# Antibody Fv designs against the CPS-53 (KpLE1) prophage protein

The target was the CPS-53 (KpLE1) prophage protein of Enterobacteriaceae.

Target sequence: MNYIYSATTNSFYPLEMKEDYTQADSWPDDAIEVDEQVYIEFSGLPPKGKIRIAGENGFPAWSEIPPPNT

Starting Fv, numbered sequentially along each chain: VH: EVQLLESGGGVVQPGGSLRLSCAASGFRFNLYDMNWVRQAPGRGLEWVSAISPLGKYTYYADSVKGRFTISRDNSKNTLYLQMNSLRAEDTAVYYCAKLYSRTGGGPDIFYLDYWGQGTLVTVSS VL: DIVMTQSPLSLPVTPGEPASISCRSSQSLVDIGGINRLDWYLQKPGQSPQLLIYLASNRASGVPDRFSGSGSGTDFTLKISRVEAEDVGVYYCMQPLEWPLTFGQGTRLEIK

Structure prediction before any mutation:
Amino acid sequence: MNYIYSATTNSFYPLEMKEDYTQADSWPDDAIEVDEQVYIEFSGLPPKGKIRIAGENGFPAWSEIPPPNT
Amino acid sequence: EVQLLESGGGVVQPGGSLRLSCAASGFRFNLYDMNWVRQAPGRGLEWVSAISPLGKYTYYADSVKGRFTISRDNSKNTLYLQMNSLRAEDTAVYYCAKLYSRTGGGPDIFYLDYWGQGTLVTVSS
Amino acid sequence: DIVMTQSPLSLPVTPGEPASISCRSSQSLVDIGGINRLDWYLQKPGQSPQLLIYLASNRASGVPDRFSGSGSGTDFTLKISRVEAEDVGVYYCMQPLEWPLTFGQGTRLEIK
């Protein structure tokens, strides 16, 4: 309810702090409002083997962490 | 004021069971991963278990997997640890700890910011 | 699981002198974004642990500037520039890179 997500920064921002971030020139241009449950699911330490990425329609998603390279 | 208050510790024989509780107040409980960390007498800290904010994911140390079950009741702001098939090596002070999380304005930050006072579990014959 | 190894395990120090504690991890603590995910905690006698340093080098609120953290990858160091009596306790490194969270064995700092 009170959060936005930015796919560009892959980060969440409290909506109530919009003015503070804007004064610091750090409010993202691609902000979308997200339900609090989306914030809660994707803002914590990722599940084992996963990382948060920008998913479809500008919403966060979990992706598998790539295995060590060749 | 953030408070975490553990209870339910006691003396139990090997093979017995105990249920620990951690009452949380002063913060929005349902926003944070919650953890159990234990410390055997005279020994170091050992992480035991964690549960995600809404209970979707649970994690256990190998030493307790299959014997301990973590759960939470967000309507009561309470974290639980059901301990079954207790062994002497489970003797420890058990701490409840909150995992702080923050995103935005830089790298994501995670650390254990608040700990309870602990509850003593003694497993002896 | 990521194994965390501290040295020394016991550290007697004369007041006013520096102290240095090492922490090694069994695998890199650098996340995909290049950030070293290593925290330091202090457990004073009779107390619960408290955060000192996060992300390898950032002091937590209220932590005196005589404490500093450094290192990267698998090798990390906590330094106290001038040890005071209130610094007595057990210091732990911990990795919040992935589940399960894991601690070092602890370094017991004592005044000699």

All structures and binding effects described here were computed, and only experiments could confirm them.

## Heavy-chain G105S and F110V

The first design combined G105S and F110V in heavy-chain CDR-H3. Gly105 had grazed target Tyr13, while Phe110 had packed against target Gly44 and Leu45. The pair greatly hurt predicted binding. No reliable bound arrangement emerged, and neither replacement could be blamed individually. The starting Fv remained the template.

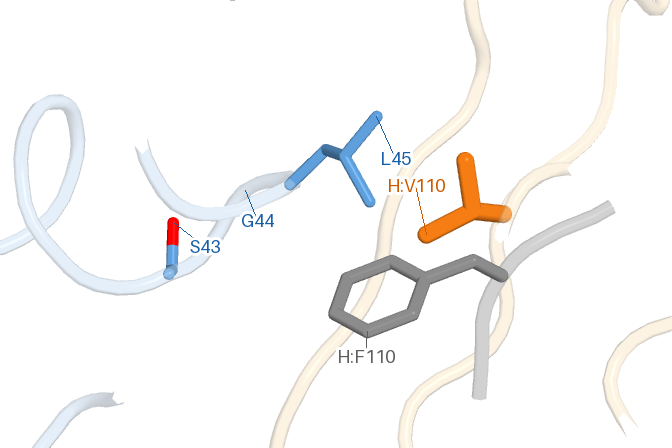
Heavy-chain F110V is shown with the old side chain in gray, the new one in orange, and target Ser43, Gly44 and Leu45 in blue. Throughout, dashed lines are the polar contacts of just the one model drawn; the discussion ignores those that don't recur across predictions.

## Heavy-chain L31W

Heavy-chain Leu31, in CDR-H1, had rested against target Ile40. For the L31W variant, predicted affinity held steady. Tryptophan spread across target Met1, Tyr3, Glu36, Tyr39 and Ile40, but the salt bridge from heavy-chain Arg28 to Glu36 disappeared, perhaps cancelling the benefit. Leucine was retained.

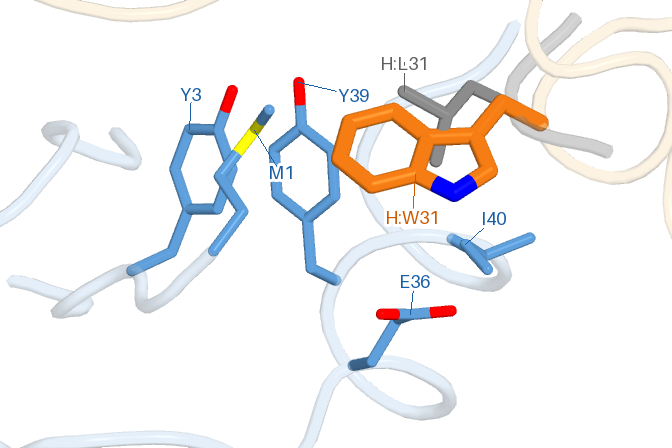
Heavy-chain L31W is shown with target Met1, Tyr3, Glu36, Tyr39 and Ile40.

## Heavy-chain N30S and G104R

Heavy-chain Asn30 had brushed target Ile40, and heavy-chain Gly104 had skimmed target Ser11, Phe12 and Tyr13. The outcome of N30S with G104R was no real change in computed binding. Serine remained marginal, and arginine's new contact with target Pro14 apparently added little. Neither was kept.

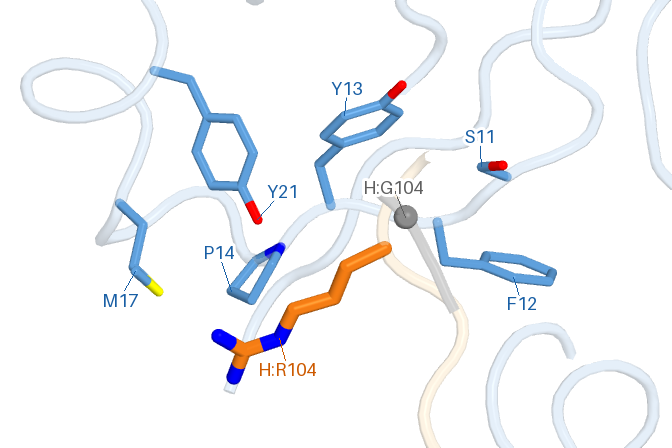
Heavy-chain G104R is shown with target Ser11 through Pro14, Met17 and Tyr21.

## Light-chain G33Y

Consider light-chain G33Y, at a CDR-L1 position that had made no consistent target contact. It left predicted binding essentially unchanged. Tyrosine hydrogen-bonded to target Asn10 and lay against Ile51, so the contacts did not explain the lack of benefit. Glycine stayed.

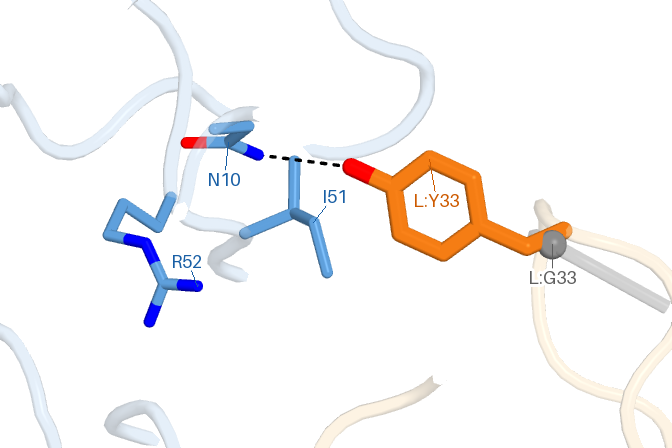
Light-chain G33Y is shown with target Asn10, Ile51 and Arg52.

## Heavy-chain L31N and light-chain P100W

Heavy-chain Leu31 had contacted target Ile40, while light-chain Pro100, in CDR-L3, had only grazed target Lys48. For the L31N and P100W variant, predicted affinity declined. The complex could not be modelled reliably. Asparagine may have suited the nonpolar Ile40 poorly, or losing proline may have disturbed the loop. Both were discarded.

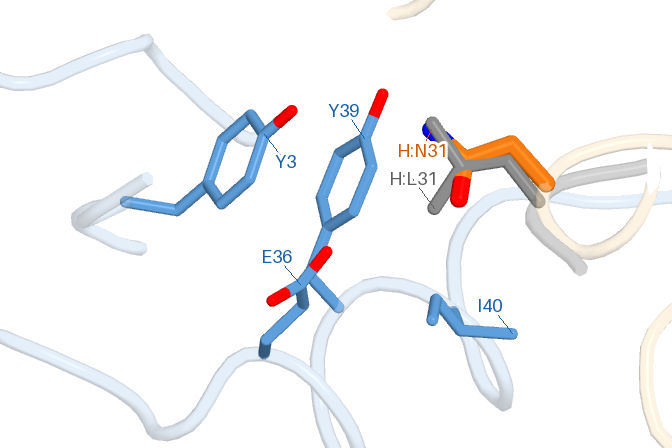
Heavy-chain L31N is shown with target Tyr3, Glu36, Tyr39 and Ile40.

## Heavy-chain F110L

Heavy-chain Phe110 had covered target Gly44 and Leu45. The outcome of F110L was a loss of predicted binding. Leucine reached the same residues, suggesting that hydrophobicity alone was insufficient. Because glycine leaves the backbone exposed, a flat ring probably fitted this surface better. Phenylalanine stayed.

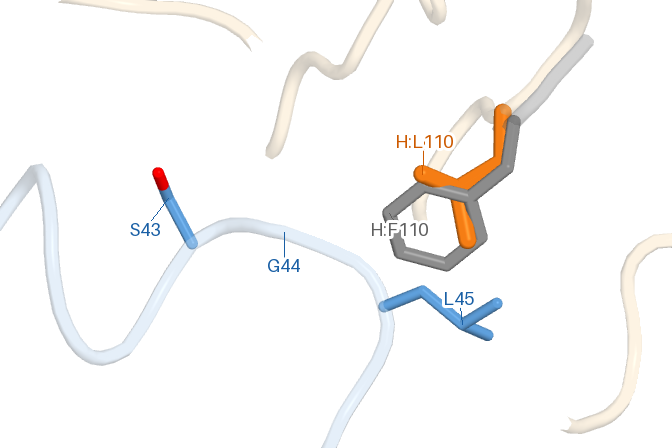
Heavy-chain F110L is shown with target Ser43, Gly44 and Leu45.

## Heavy-chain K56R and F110Y

Take heavy-chain K56R with F110Y. Lys56, in CDR-H2, had formed a salt bridge with target Glu41, and Phe110 had lain on target Gly44 and Leu45. The pair made little difference to computed binding. Arginine preserved the bridge, while tyrosine preserved the packing and hydrogen-bonded to the Gly44 backbone. Retaining both charge and ring probably explained the tolerance. The template was unchanged.

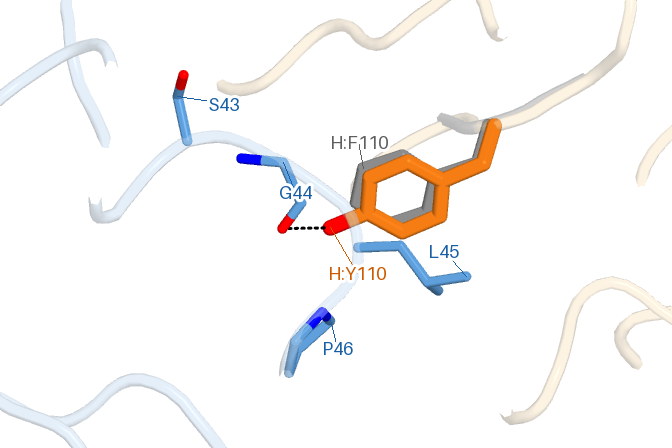
Heavy-chain F110Y is shown with target Ser43 through Pro46.

## Heavy-chain P53Y and Y57G

In heavy-chain CDR-H2, Pro53 had packed against target Ile40, and Tyr57 against target Pro47. For the P53Y and Y57G variant, predicted affinity fell sharply. No dependable complex was obtained. Crowding at Ile40 or loss of the ring beside Pro47 could have been responsible, and both replacements were dropped.

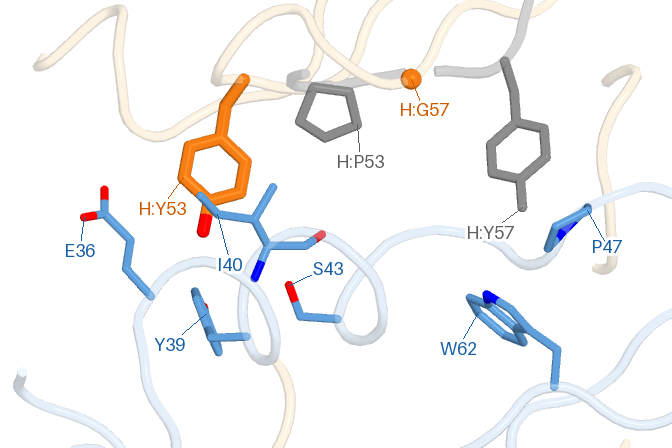
Heavy-chain P53Y and Y57G are shown with target Glu36, Tyr39, Ile40, Ser43, Pro47 and Trp62.

## Heavy-chain L31Y

Heavy-chain Leu31 had packed only against target Ile40. The outcome of L31Y was a gain in predicted binding. Tyrosine covered target Glu36, Tyr39 and Ile40 and hydrogen-bonded to Glu36. Unlike tryptophan, it spared the heavy-chain Arg28 salt bridge, which probably allowed the broader packing to pay off. This design became the template.

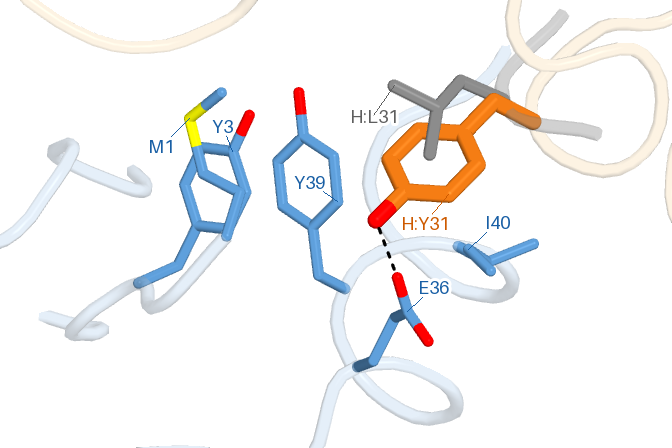
Heavy-chain L31Y is shown with target Met1, Tyr3, Glu36, Tyr39 and Ile40.

## Light-chain L101F

Consider light-chain L101F, where the CDR-L3 leucine had made only glancing contact with target Leu45. It hurt modelled binding. Phenylalanine packed against Leu45, and light-chain Trp99 gained contact with target Lys48. These additions did not account for the loss, and leucine was retained.

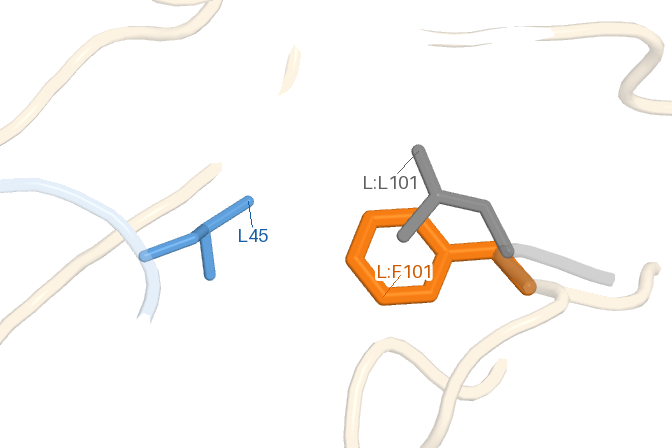
Light-chain L101F is shown with target Leu45.

## Heavy-chain T103S and light-chain I32Y

Heavy-chain Thr103 had hydrogen-bonded to the backbone of target Phe12 and touched both Phe12 and Ser43. Light-chain Ile32 had rested on target Ile51. For the T103S and I32Y variant, predicted affinity improved. Serine kept both Phe12 interactions but lost Ser43, while tyrosine reached target Pro66 as well as Ile51. Either the smaller hydroxyl side chain or the wider ring could have helped. Both entered the template.

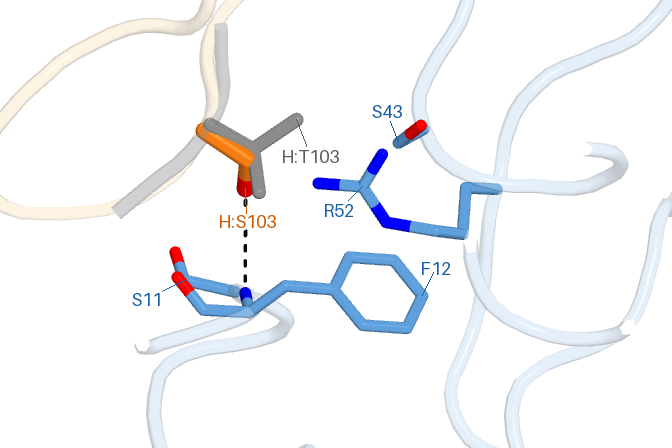
Heavy-chain T103S is shown with target Ser11, Phe12, Ser43 and Arg52.

## Light-chain W99K

Light-chain Trp99 had packed against target Leu45 and Pro47. The outcome of W99K was a large loss of predicted binding. Lysine merely brushed target Leu45 and Pro46. A flexible, charged chain was probably a poor substitute for a broad ring on this nonpolar loop. Tryptophan stayed.

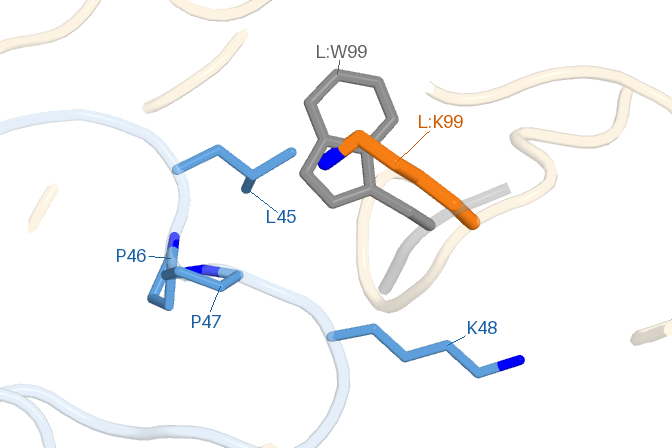
Light-chain W99K is shown with target Leu45 through Lys48.

## Heavy-chain F110Q

Take heavy-chain F110Q, where the template's phenylalanine had spanned target Gly44, Leu45 and Pro46. It weakened computed binding. Glutamine retained only Leu45. A new hydrogen bond from heavy-chain Ser103 to target Arg52, and contact between light-chain Tyr32 and target Ile65, apparently could not compensate for the missing ring. The replacement was dropped.

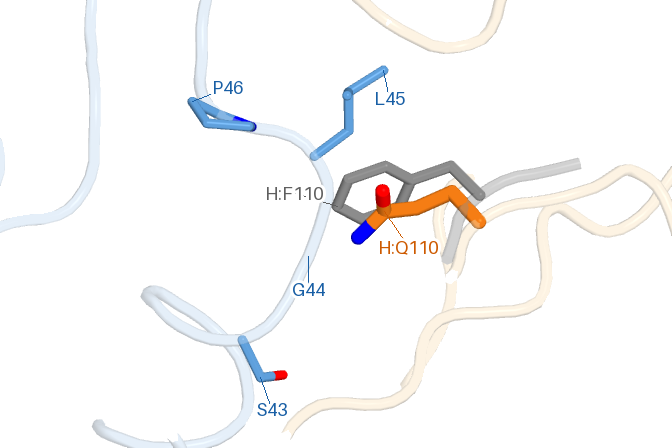
Heavy-chain F110Q is shown with target Ser43 through Pro46.

## Heavy-chain F110R and light-chain L97Y

Heavy-chain Phe110 had covered target Gly44 through Pro46, while light-chain Leu97 had grazed Leu45. For the F110R and L97Y variant, predicted affinity declined steeply. Arginine touched Gly44 and Leu45 and hydrogen-bonded to the Gly44 backbone, while tyrosine remained peripheral. Burying a charge may have been costly, although the two effects could not be separated. Neither replacement was kept.

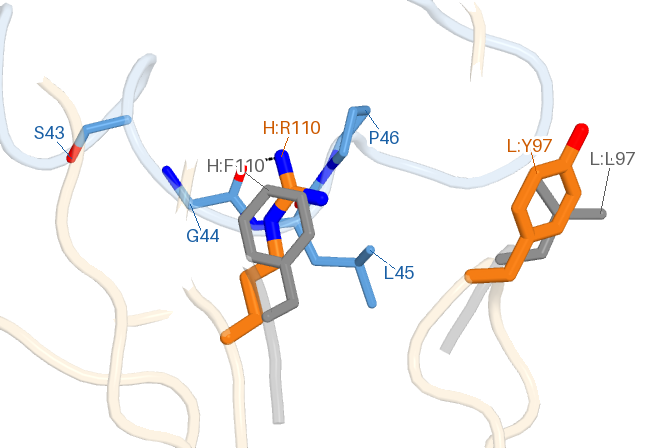
Heavy-chain F110R and light-chain L97Y are shown with target Ser43 through Pro46.

## Heavy-chain S101K

Heavy-chain Ser101, in CDR-H3, had scarcely reached target Ser43 and Gly44. The outcome of S101K was a gain in modelled binding. Lysine packed against target Tyr39 and Ser43 and hydrogen-bonded to Ser43, while heavy-chain Gly104 gained a backbone-to-backbone hydrogen bond with target Phe12. The longer side chain probably bridged a gap and steadied the loop. S101K joined the template.

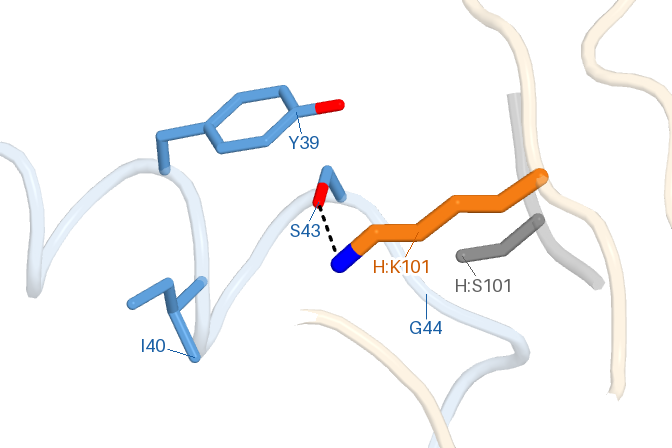
Heavy-chain S101K is shown with target Tyr39, Ile40, Ser43 and Gly44.

## Heavy-chain F110W

Consider heavy-chain F110W, where phenylalanine had lain on target Gly44 and Leu45. It left predicted binding about the same. Tryptophan extended to target Pro46 and hydrogen-bonded to the Ser43 backbone. Light-chain Trp99 gained a backbone hydrogen bond with target Lys48, but heavy-chain Leu99 lost its packing against Leu45. The larger ring seemed to trade one contact for another, and phenylalanine stayed.

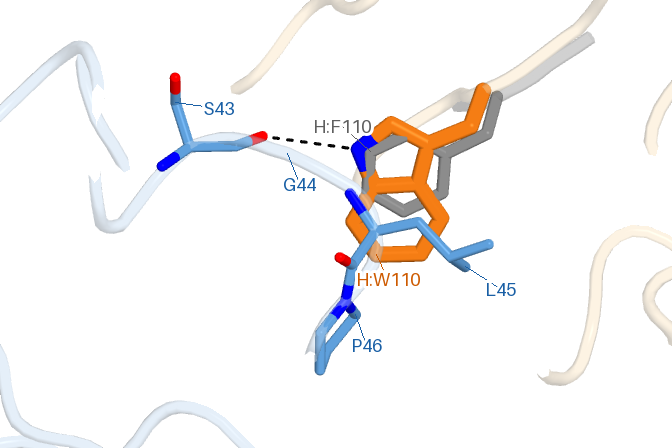
Heavy-chain F110W is shown with target Ser43 through Pro46.

## The resulting Fv and the target's preferences

The best design carried heavy-chain L31Y, S101K and T103S with light-chain I32Y. It was predicted to bind far better than the starting Fv, through a confidently modelled interface.

Final sequence: VH: EVQLLESGGGVVQPGGSLRLSCAASGFRFNYYDMNWVRQAPGRGLEWVSAISPLGKYTYYADSVKGRFTISRDNSKNTLYLQMNSLRAEDTAVYYCAKLYKRSGGGPDIFYLDYWGQGTLVTVSS VL: DIVMTQSPLSLPVTPGEPASISCRSSQSLVDYGGINRLDWYLQKPGQSPQLLIYLASNRASGVPDRFSGSGSGTDFTLKISRVEAEDVGVYYCMQPLEWPLTFGQGTRLEIK

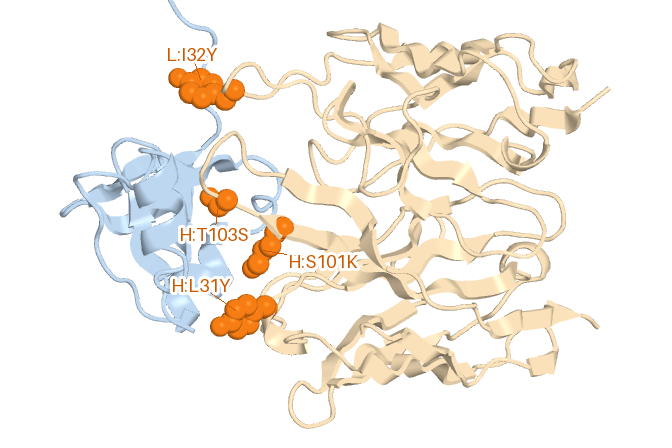
The final complex is shown with the target in pale blue, the binder in pale orange and the replaced side chains as orange spheres.

On the target's Leu45-containing loop, the predictions favored aromatic rings: tryptophan at light-chain 99 and phenylalanine at heavy-chain 110, where tyrosine and tryptophan were also tolerated. Heavy-chain Leu99 and Tyr57 completed this packing.

Around target Glu36 through Ser43, they favored side chains that both packed and hydrogen-bonded, namely heavy-chain Tyr31 and Lys101, with heavy-chain Pro53 and Leu54 covering Ile40. Heavy-chain Ser103, which bonded to the target Phe12 backbone, and light-chain Tyr32, which covered target Ile51, were favored as a pair. Salt bridges joined heavy-chain Arg28, Lys56 and Asp108 to target Glu36, Glu41 and Arg52, respectively.

The predictions argued against nonaromatic residues at heavy-chain 110, lysine at light-chain 99, phenylalanine at light-chain 101, and replacing heavy-chain Pro53 and Tyr57 together with tyrosine and glycine. Added bulk brought no predicted benefit where it displaced an existing interaction.